The target was a bacterial carboxymuconolactone decarboxylase-like domain-containing protein.

Target sequence: MAEVEETILQSIPYSGFPAAVEALGWLREQHPDGASRLAAQEHEDSFFAQVYGEGEAKVRASLQDRHPDLERWIIDFAYGTVMESSWFSSATIEALAVASLIGQGRLRPLHSHLRGALRTGHTQATLSSLLEALQDVADAEVLRAATKMLEREGGGD

Starting minibinder sequence: MSKEKEKEEFIEFLKEKVEKYKDKLSKDLLVIVLFLFAYEVASKFGDAKEYFDYLVEFVKEYL

This is the structural model for those sequences.
């Protein structure tokens, strides 16, 4: 149950509050025992730093160039509140990002988060299995693109 | 197709996904995959709550 609750909460940056309000309402109706209360784990680096590594400053500058509120809200809300409150690891949160962006067909953000998923500790084999598991629900063209992206990133011979 | 038949087919598909990937994906990743699958099925049939309820019940019983 805790995994389902957290998946819904961590989907908010990709799918928005209305979907989360509905899904958590349905969850509570089916399981009225109340919210899971698992604590976030302490970690050495922020989730944003774990995801982007040496690219952190460039990503922040790029977001701010688009709009300073966008940069502030992604850093403070999406990462600093939603993700930092999570009992999921940064690796699990990045896998959720990859799956969500595949479902949305957003290829450019998908490429960034595939790199983040590798940086946070997923192997090529795990991510290939994740993509394969999604083949029945995602557009085939999106999955082919994601597979090629993964091959390029993991093929750093 | 009857409602009970639709549920049975959905649950069977979820079981097949779990059996195929349980040794390749963590429980958290399996939940993420199944959640996305339930969303896709629900959008096609227009009854998101029922498929969400089936998924939650499945996760509780099988994961």
């Amino acid at each position: 149950m805790a995994e389902v609750e957290e998946t819904i909460l961590q989907s908010i940056p990709y799918s928005g509050f209305p979907a989360a309000v509905e899904a958590l309402g349905w969850l509570r109706e089916q399981h009225p025992d109340g919210a899971s209360r698992l604590a976030a784990q302490e970690h050495e680096d922020s989730f944003f730093a774990q995801v982007y590594g040496e690219g952190e400053a460039k990503v922040r500058a790029s977001l701010q160039d688009r709009h300073p509120d966008l940069e502030r809200w992604i850093i403070d809300f999406a990462y600093g509140t939603v993700m930092e409150s999570s009992w999921f690891s940064s690796a699990t949160i990045e896998a959720l990002a990859v799956a969500s962006l595949i479902g949305q067909g957003r290829l450019r953000p998908l490429h960034s988060h595939l790199r983040g998923a590798l940086r946070t500790g997923h192997t090529q084999a795990t991510l290939s299995s994740l993509l394969e598991a999604l083949q029945d629900v995602a557009d085939a063209e999106v999955l082919r693109a994601a597979t090629k992206m993964l091959e390029r990133e993991g093929g750093g011979d | 197709m009857s409602k009970e038949k639709e549920k049975e087919e959905f649950i069977e598909f979820l079981k097949e996904k779990v059996e195929k990937y349980k040794d390749k994906l963590s429980k958290d990743l399996l939940v993420i995959v199944l959640f996305l699958f339930a969303y896709e099925v629900a959008s096609k049939f227009g009854d998101a709550k029922e498929y969400f309820d089936y998924l939650v019940e499945f996760v509780k019983e099988y994961l």

All structures and outcomes described here were computed with a predictive model, not measured, and real binding may differ.

The first trial made the swap L25M in the binder loop between helices 1 and 2, where the leucine lay against S129 and L130 of the target. This change decreased the predicted affinity, and the starting sequence remained the working design. Methionine reached the same residues, and binder Y21 gained a hydrogen bond to the backbone of target A133, so the contacts did not explain the decline. Possibly the branched leucine fitted more snugly than a flexible, linear side chain.

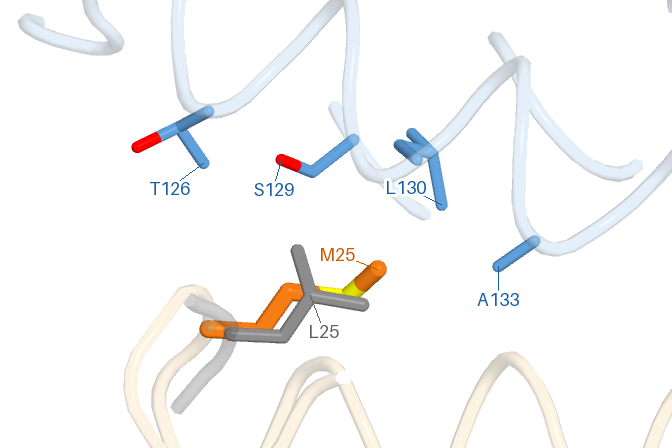
L25M near target T126, S129, L130 and A133, with the old side chain in gray, the new one in orange and target residues in blue. Each close-up shows one of several predicted models, with close polar atoms joined by dashes; the text counts only contacts that most of the models share.

The second trial, F35Y, added a hydroxyl to a ring in binder helix 2 that rested on target T7 and I8. Taken on its own, the swap appeared to favor binding in the model, and it entered the working design. Tyrosine kept both contacts, while binder D28 newly met target W87 and binder F52 reached target V4. No hydrogen bond from the hydroxyl was evident, so the benefit may have come from subtly better seating of the helices.

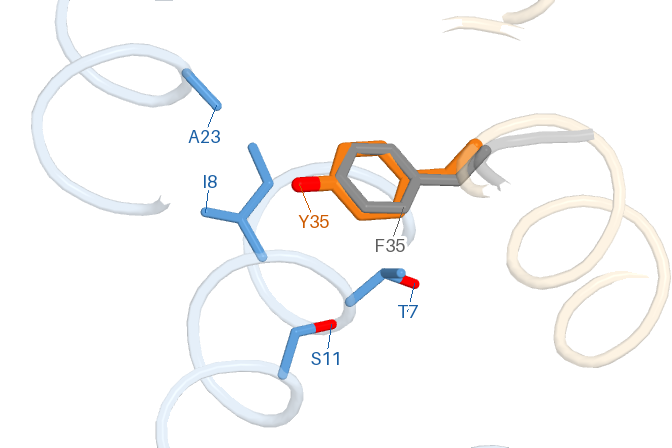
F35Y with target T7, I8, S11 and A23.

Next, L29E replaced a helix 2 leucine that touched target A95 and H122. Introducing it produced no appreciable shift in predicted binding, and the leucine stayed. Glutamate retained A95 but not H122, and binder K27 lost its packing against target E3. Tolerance of a charge suggested that this position was partly exposed and contributed little.

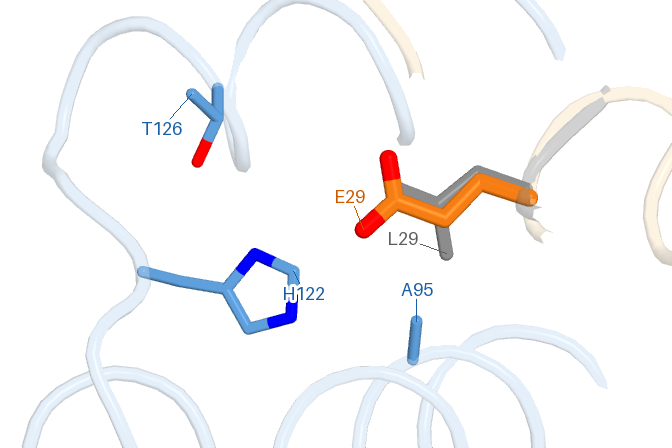
L29E with target A95, H122 and T126.

With L25R, the binder's loop leucine on target S129 and L130 became arginine. The change sharply decreased the predicted affinity and was discarded. The model could no longer place the binder reliably, so no new contacts could be assigned. A long, charged side chain was probably a poor substitute for compact hydrocarbon beside target L130.

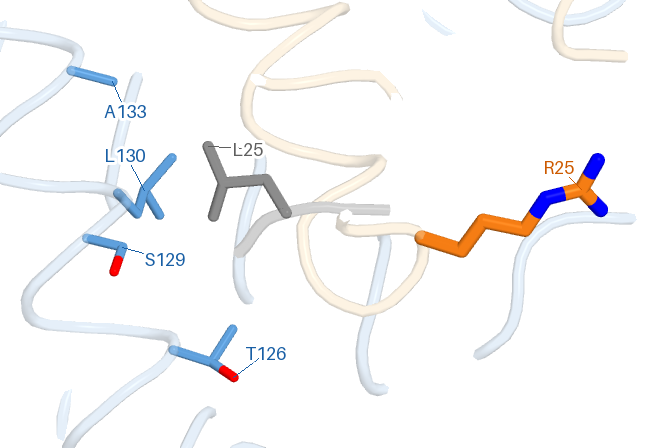
L25R, laid onto the earlier design's pose, with target T126, S129, L130 and A133.

The fifth trial combined F13Q/D53N. F13, in binder helix 1, had lain against target D136, and D53, in helix 3, had made a backbone hydrogen bond with target Q30. Taken together, the swaps were predicted to favor binding, and both were carried forward. Q13 had no persistent target contact, whereas N53 kept the hydrogen bond and also packed against Q30. Removing a greasy ring from beside a carboxylate, or a negative charge from near target E29, could have helped, but neither swap was tested alone.

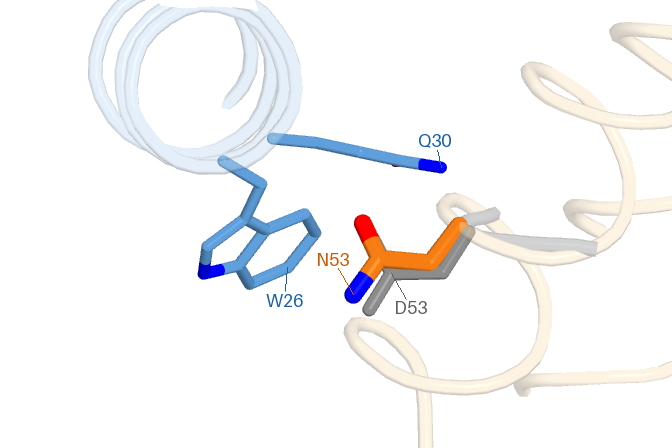
D53N with target W26 and Q30.

In K17E/V56L, the helix 1 lysine had formed a salt bridge with target D136 and a hydrogen bond to the backbone of A133, while the helix 3 valine had touched target M1, L27 and Q30. Introducing the pair brought a steep decline in predicted binding, and neither was kept. E17 still touched A133 but placed a negative charge near D136, and L56 exchanged M1 for V4. Despite some new contacts elsewhere, binder K20 lost its salt bridge to target E132, and binder K24 and K27 also lost packing. Charge repulsion was a likely cause, although the leucine could have contributed.

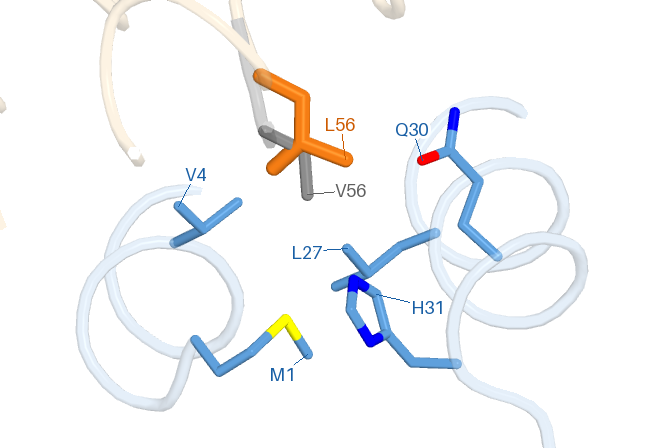
V56L with target M1, V4, L27, Q30 and H31.

The seventh trial, L25P/E40L, altered the loop leucine on target S129 and L130 and a helix 2 glutamate beside target V137. These changes greatly decreased the predicted affinity, leaving the working design as it was. Neither new residue held a stable target contact, the binder shifted position, and its K17 lost the salt bridge to target D136. Proline, which is short and constrains the backbone, may have unseated the loop, but its effect could not be separated from that of E40L.

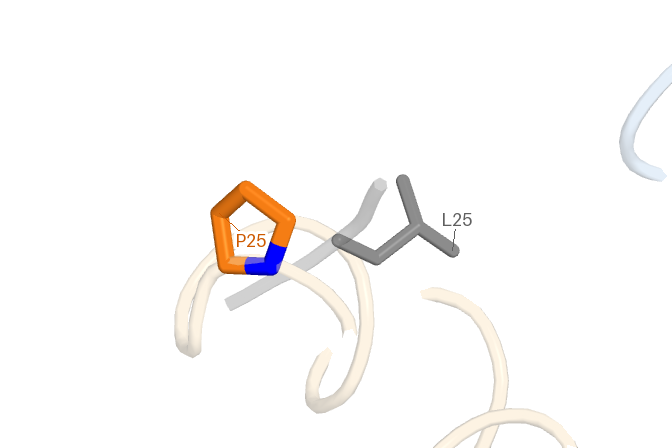
L25P, with the old binder laid onto the new pose and no target residue close enough to draw.

Both swaps in N53E/V56I fell in binder helix 3, where N53 had engaged target Q30 and V56 had touched target M1, L27 and Q30. Together they appeared binding-neutral in the model and were not adopted. E53 stayed against Q30 without the backbone hydrogen bond, and I56 kept M1 and Q30 but lost L27. Those particular contacts thus seemed dispensable, and the tolerated glutamate weakened the idea that removing charge at position 53 had driven the earlier gain.

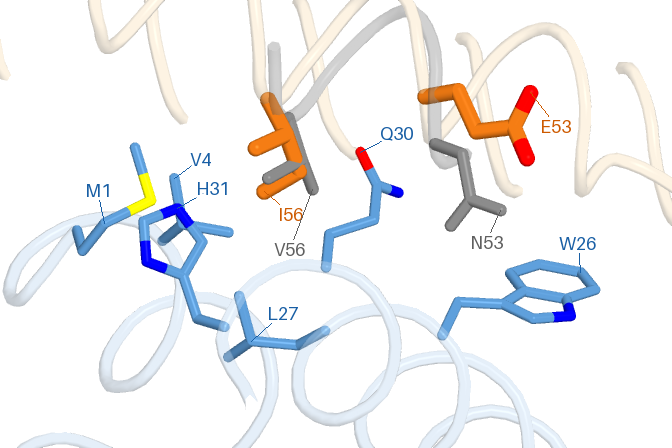
N53E/V56I with target M1, V4, W26, L27, Q30 and H31.

The ninth trial, V33Y, enlarged a helix 2 residue that sat on target A133. Its introduction left predicted binding about the same, so valine was retained. Tyrosine packed against A133 and L134 and formed hydrogen bonds with D136 and the A133 backbone. Binder K17, however, lost its own bond to that backbone, so the new interactions may partly have replaced an existing one.

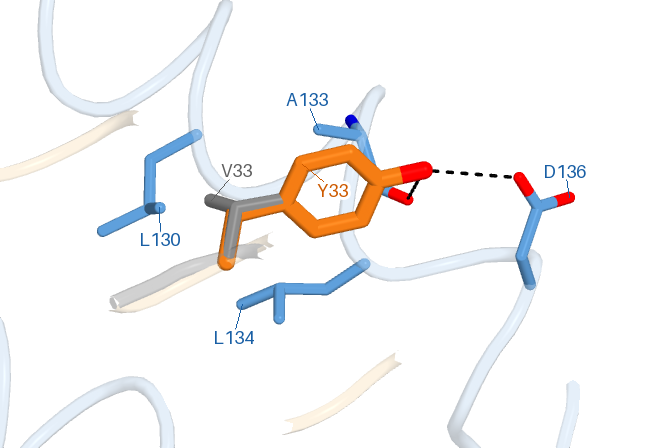
V33Y with target L130, A133, L134 and D136.

L36E/Y39K placed opposite charges in binder helix 2, where L36 had touched target A99 and Y39 had lacked a lasting target contact. The change increased the predicted affinity, and both swaps joined the working design. E36 contacted A99 and L134, and K39 just grazed target S15. Binder V33 also reached L134, while binder L29 loosened from target T92 and A95. The contacts offered no clear explanation. Glutamate's methylene groups can pack against nonpolar residues, and opposite charges one turn apart can stabilize a helix, but neither swap could be credited individually.

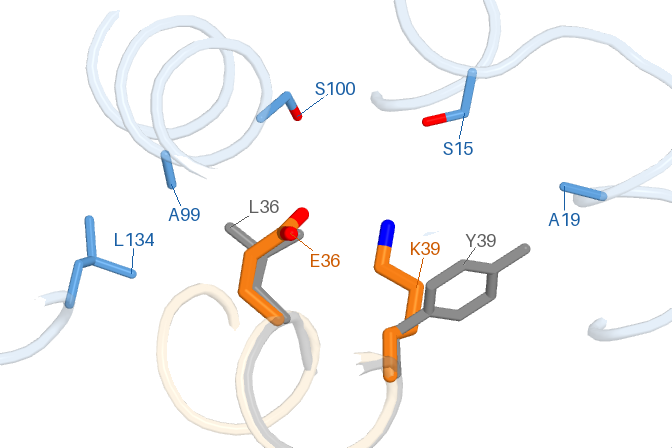
L36E/Y39K with target S15, A19, A99, S100 and L134.

Farther along helix 2, E40S/S43K changed the glutamate on target V137 and a serine with no regular target partner. As a pair, they appeared neutral for predicted binding and were set aside. S40 still touched V137, K43 found no partner, and binder E36 gained a hydrogen bond to target S100 and contact with V137. The glutamate's charge at position 40 therefore seemed unnecessary.

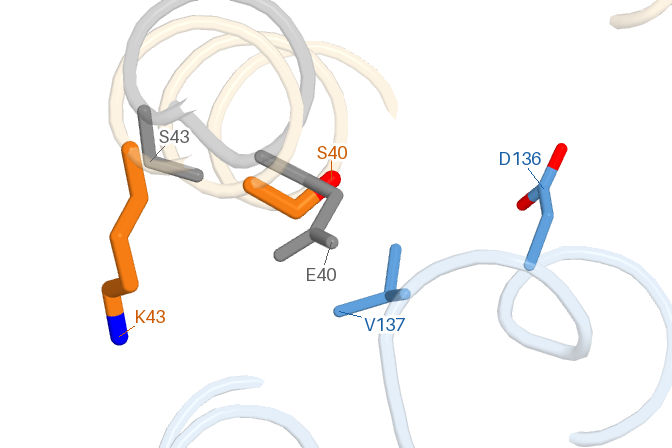
E40S/S43K with target D136 and V137.

The twelfth trial was L29E/A42G. By then, binder L29 only brushed target T92, A95, H122 and T126, and A42, also in helix 2, made no consistent target contact. Introducing both gave no real shift in predicted binding, and the working design stood. E29 lightly touched A95 and H122, while G42 remained free of the target. As with L29E alone, the result suggested a peripheral role for position 29.

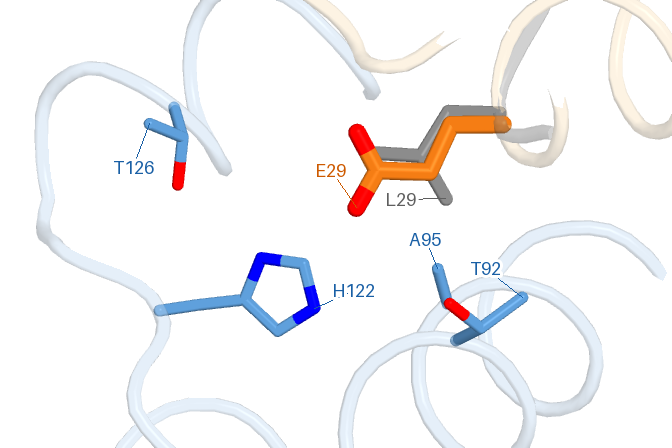
L29E with target T92, A95, H122 and T126.

A48R/L55Y enlarged helix 3 residues, of which A48 had rested on target W26 and L55 had had no firm target contact. The changes did not appreciably alter the predicted affinity and were not retained. R48 kept W26 and added a salt bridge with target E22. Y55 reached target V4, but binder F52 lost that contact. The packing may merely have been redistributed, and an exposed salt bridge often gains little in competition with water.

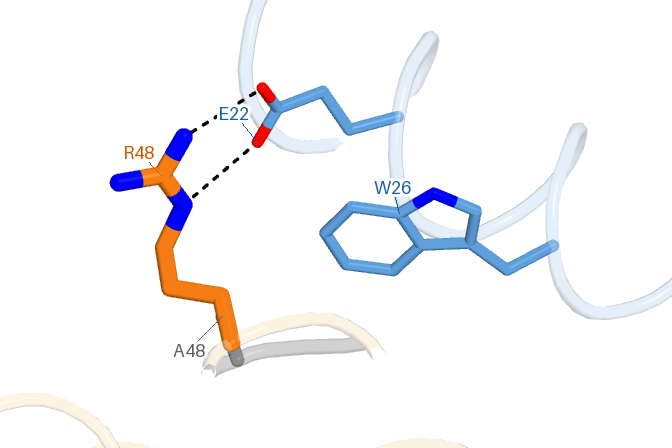
A48R with target E22 and W26.

In K39V/V59I, the helix 2 lysine had skimmed target S15 and the helix 3 valine had packed against target V4. Taken together, the swaps were computed to be roughly binding-neutral, and both original residues stayed. V39 had no steady partner, I59 kept V4, and binder E36 lost target L134. This argued against K39, or its possible pairing with E36, being essential to the earlier improvement.

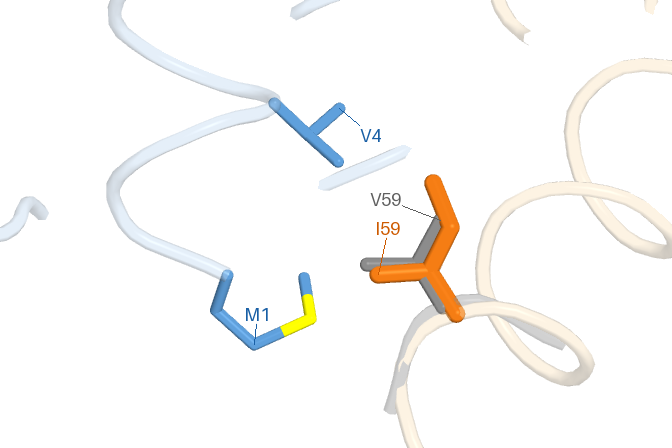
V59I with target M1 and V4.

The fifteenth trial, K5E, reversed a charge early in binder helix 1, at a residue with no sustained target contact. Introducing it yielded no notable shift in predicted binding, and it was dropped. Glutamate likewise made no contact, so the site was presumably too remote for its charge to matter.

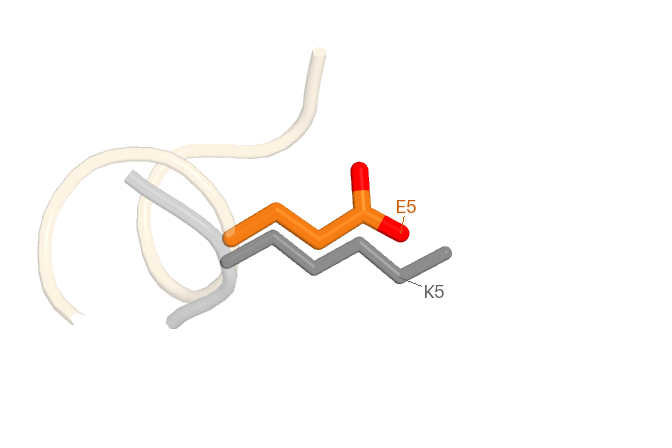
K5E, with no target residue close enough to draw.

K20R/N53Y replaced the helix 1 lysine that formed a salt bridge with target E132 and the helix 3 asparagine on target Q30. These changes left the predicted affinity essentially unaltered and were not carried forward. R20 no longer engaged the target. Y53 preserved the Q30 interactions, packed against target W26 and formed a hydrogen bond with target E29. Gain and loss may have cancelled, or both may have been minor.

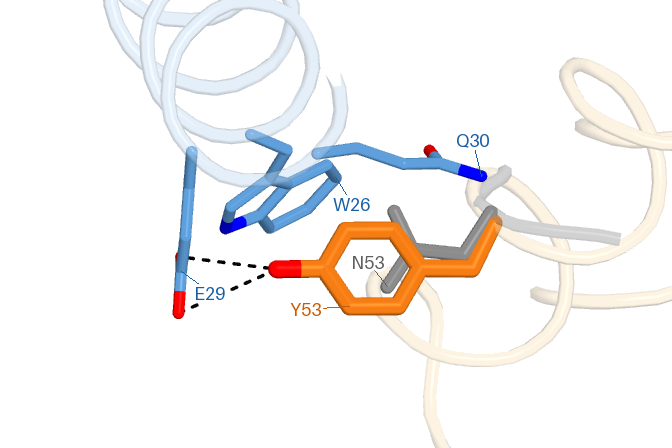
N53Y with target W26, E29 and Q30.

E40K/K49Q changed the helix 2 glutamate on target V137 and a helix 3 lysine that lay on target W26 and formed a salt bridge with target E29. Jointly, they appeared binding-neutral in the prediction, and the working design was unchanged. K40 still touched V137, and Q49 stayed against W26 while hydrogen bonding to both W26 and E29. A neutral polar side chain apparently could stand in for the salt bridge.

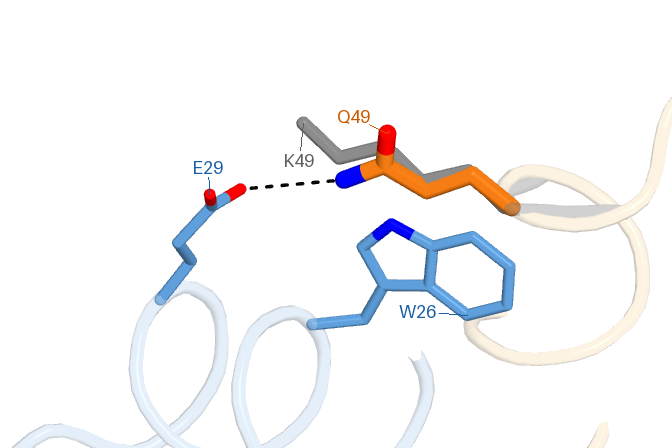
K49Q with target W26 and E29.

The eighteenth trial, L25Y/E36I, altered the loop leucine on target S129 and L130 and the helix 2 glutamate on target A99 and L134. Introducing the pair led to a decline in predicted binding, and it was rejected. Y25 formed hydrogen bonds with S129 and the backbones of S129 and L130, but no longer packed against L130. I36 kept its predecessor's contacts and added target S100, while binder K24 and V33 lost target S129 and A133, respectively. Poorer loop packing would fit the other swaps at position 25, although I36 also reversed the polarity of an earlier accepted swap.

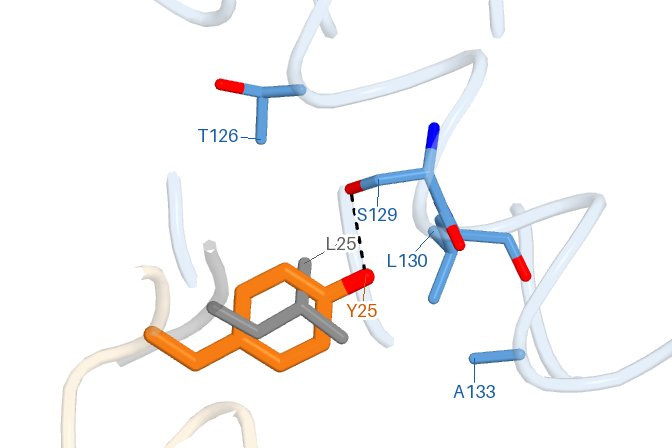
L25Y with target T126, S129, L130 and A133.

In F37Y/E40M, both residues lay in binder helix 2, with F37 against target D136 and V137 and E40 against V137. The changes did not materially alter the predicted affinity and were not kept. Both new side chains preserved those contacts, and binder E36 gained a hydrogen bond to target S100 and contact with V137. This edge of the interface seemed tolerant of varied chemistry.

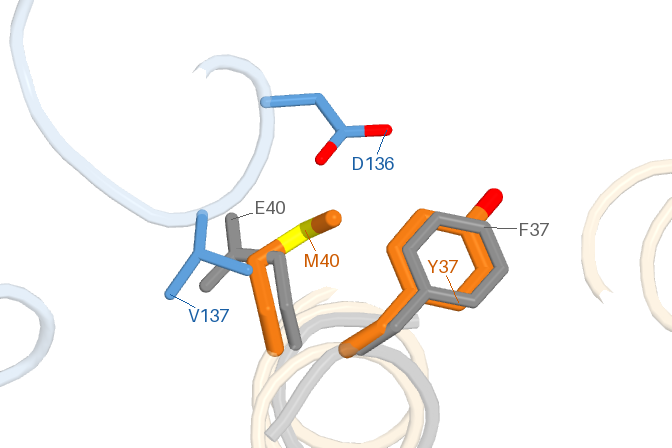
F37Y/E40M with target D136 and V137.

The best design overall was the one formed in the tenth trial, carrying F13Q/F35Y/L36E/Y39K/D53N. It was predicted to bind far better than the starting design, with a confidently modelled interface.

Final sequence: MSKEKEKEEFIEQLKEKVEKYKDKLSKDLLVIVLYEFAKEVASKFGDAKEYFNYLVEFVKEYL

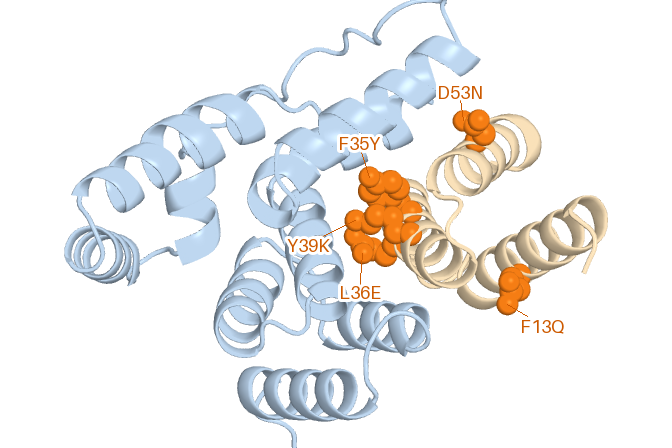
The final complex, with the target in pale blue, the binder in pale orange and side chains that differ from the start as orange spheres.

For this target, the predictions favored leucine at binder position 25, against target S129 and L130, and tyrosine at 35, against target T7 and I8, the only accepted swap tested alone. They also appeared to favor lysine at 17, paired with target D136. Binder Q13 with N53, and E36 with K39, were supported only as pairs. The remaining packing was largely nonpolar: binder V31, I32, V33 and F37 lay on target V4, L96, L134 and V137, respectively, while binder F52, V56 and V59 covered the patch around target V4, W26 and L27. Of these, V31, I32 and F52 were never varied, so their importance was inferred from contacts alone.

Binder positions 29, 40, 48, 49 and 53 tolerated quite different side chains in at least some combinations, and extra hydrogen bonds or salt bridges did not reliably improve predicted binding. The predictions argued most clearly against replacing L25, especially with arginine and probably with proline, and, with the uncertainty of a paired swap, against placing an acidic residue at binder position 17 beside target D136.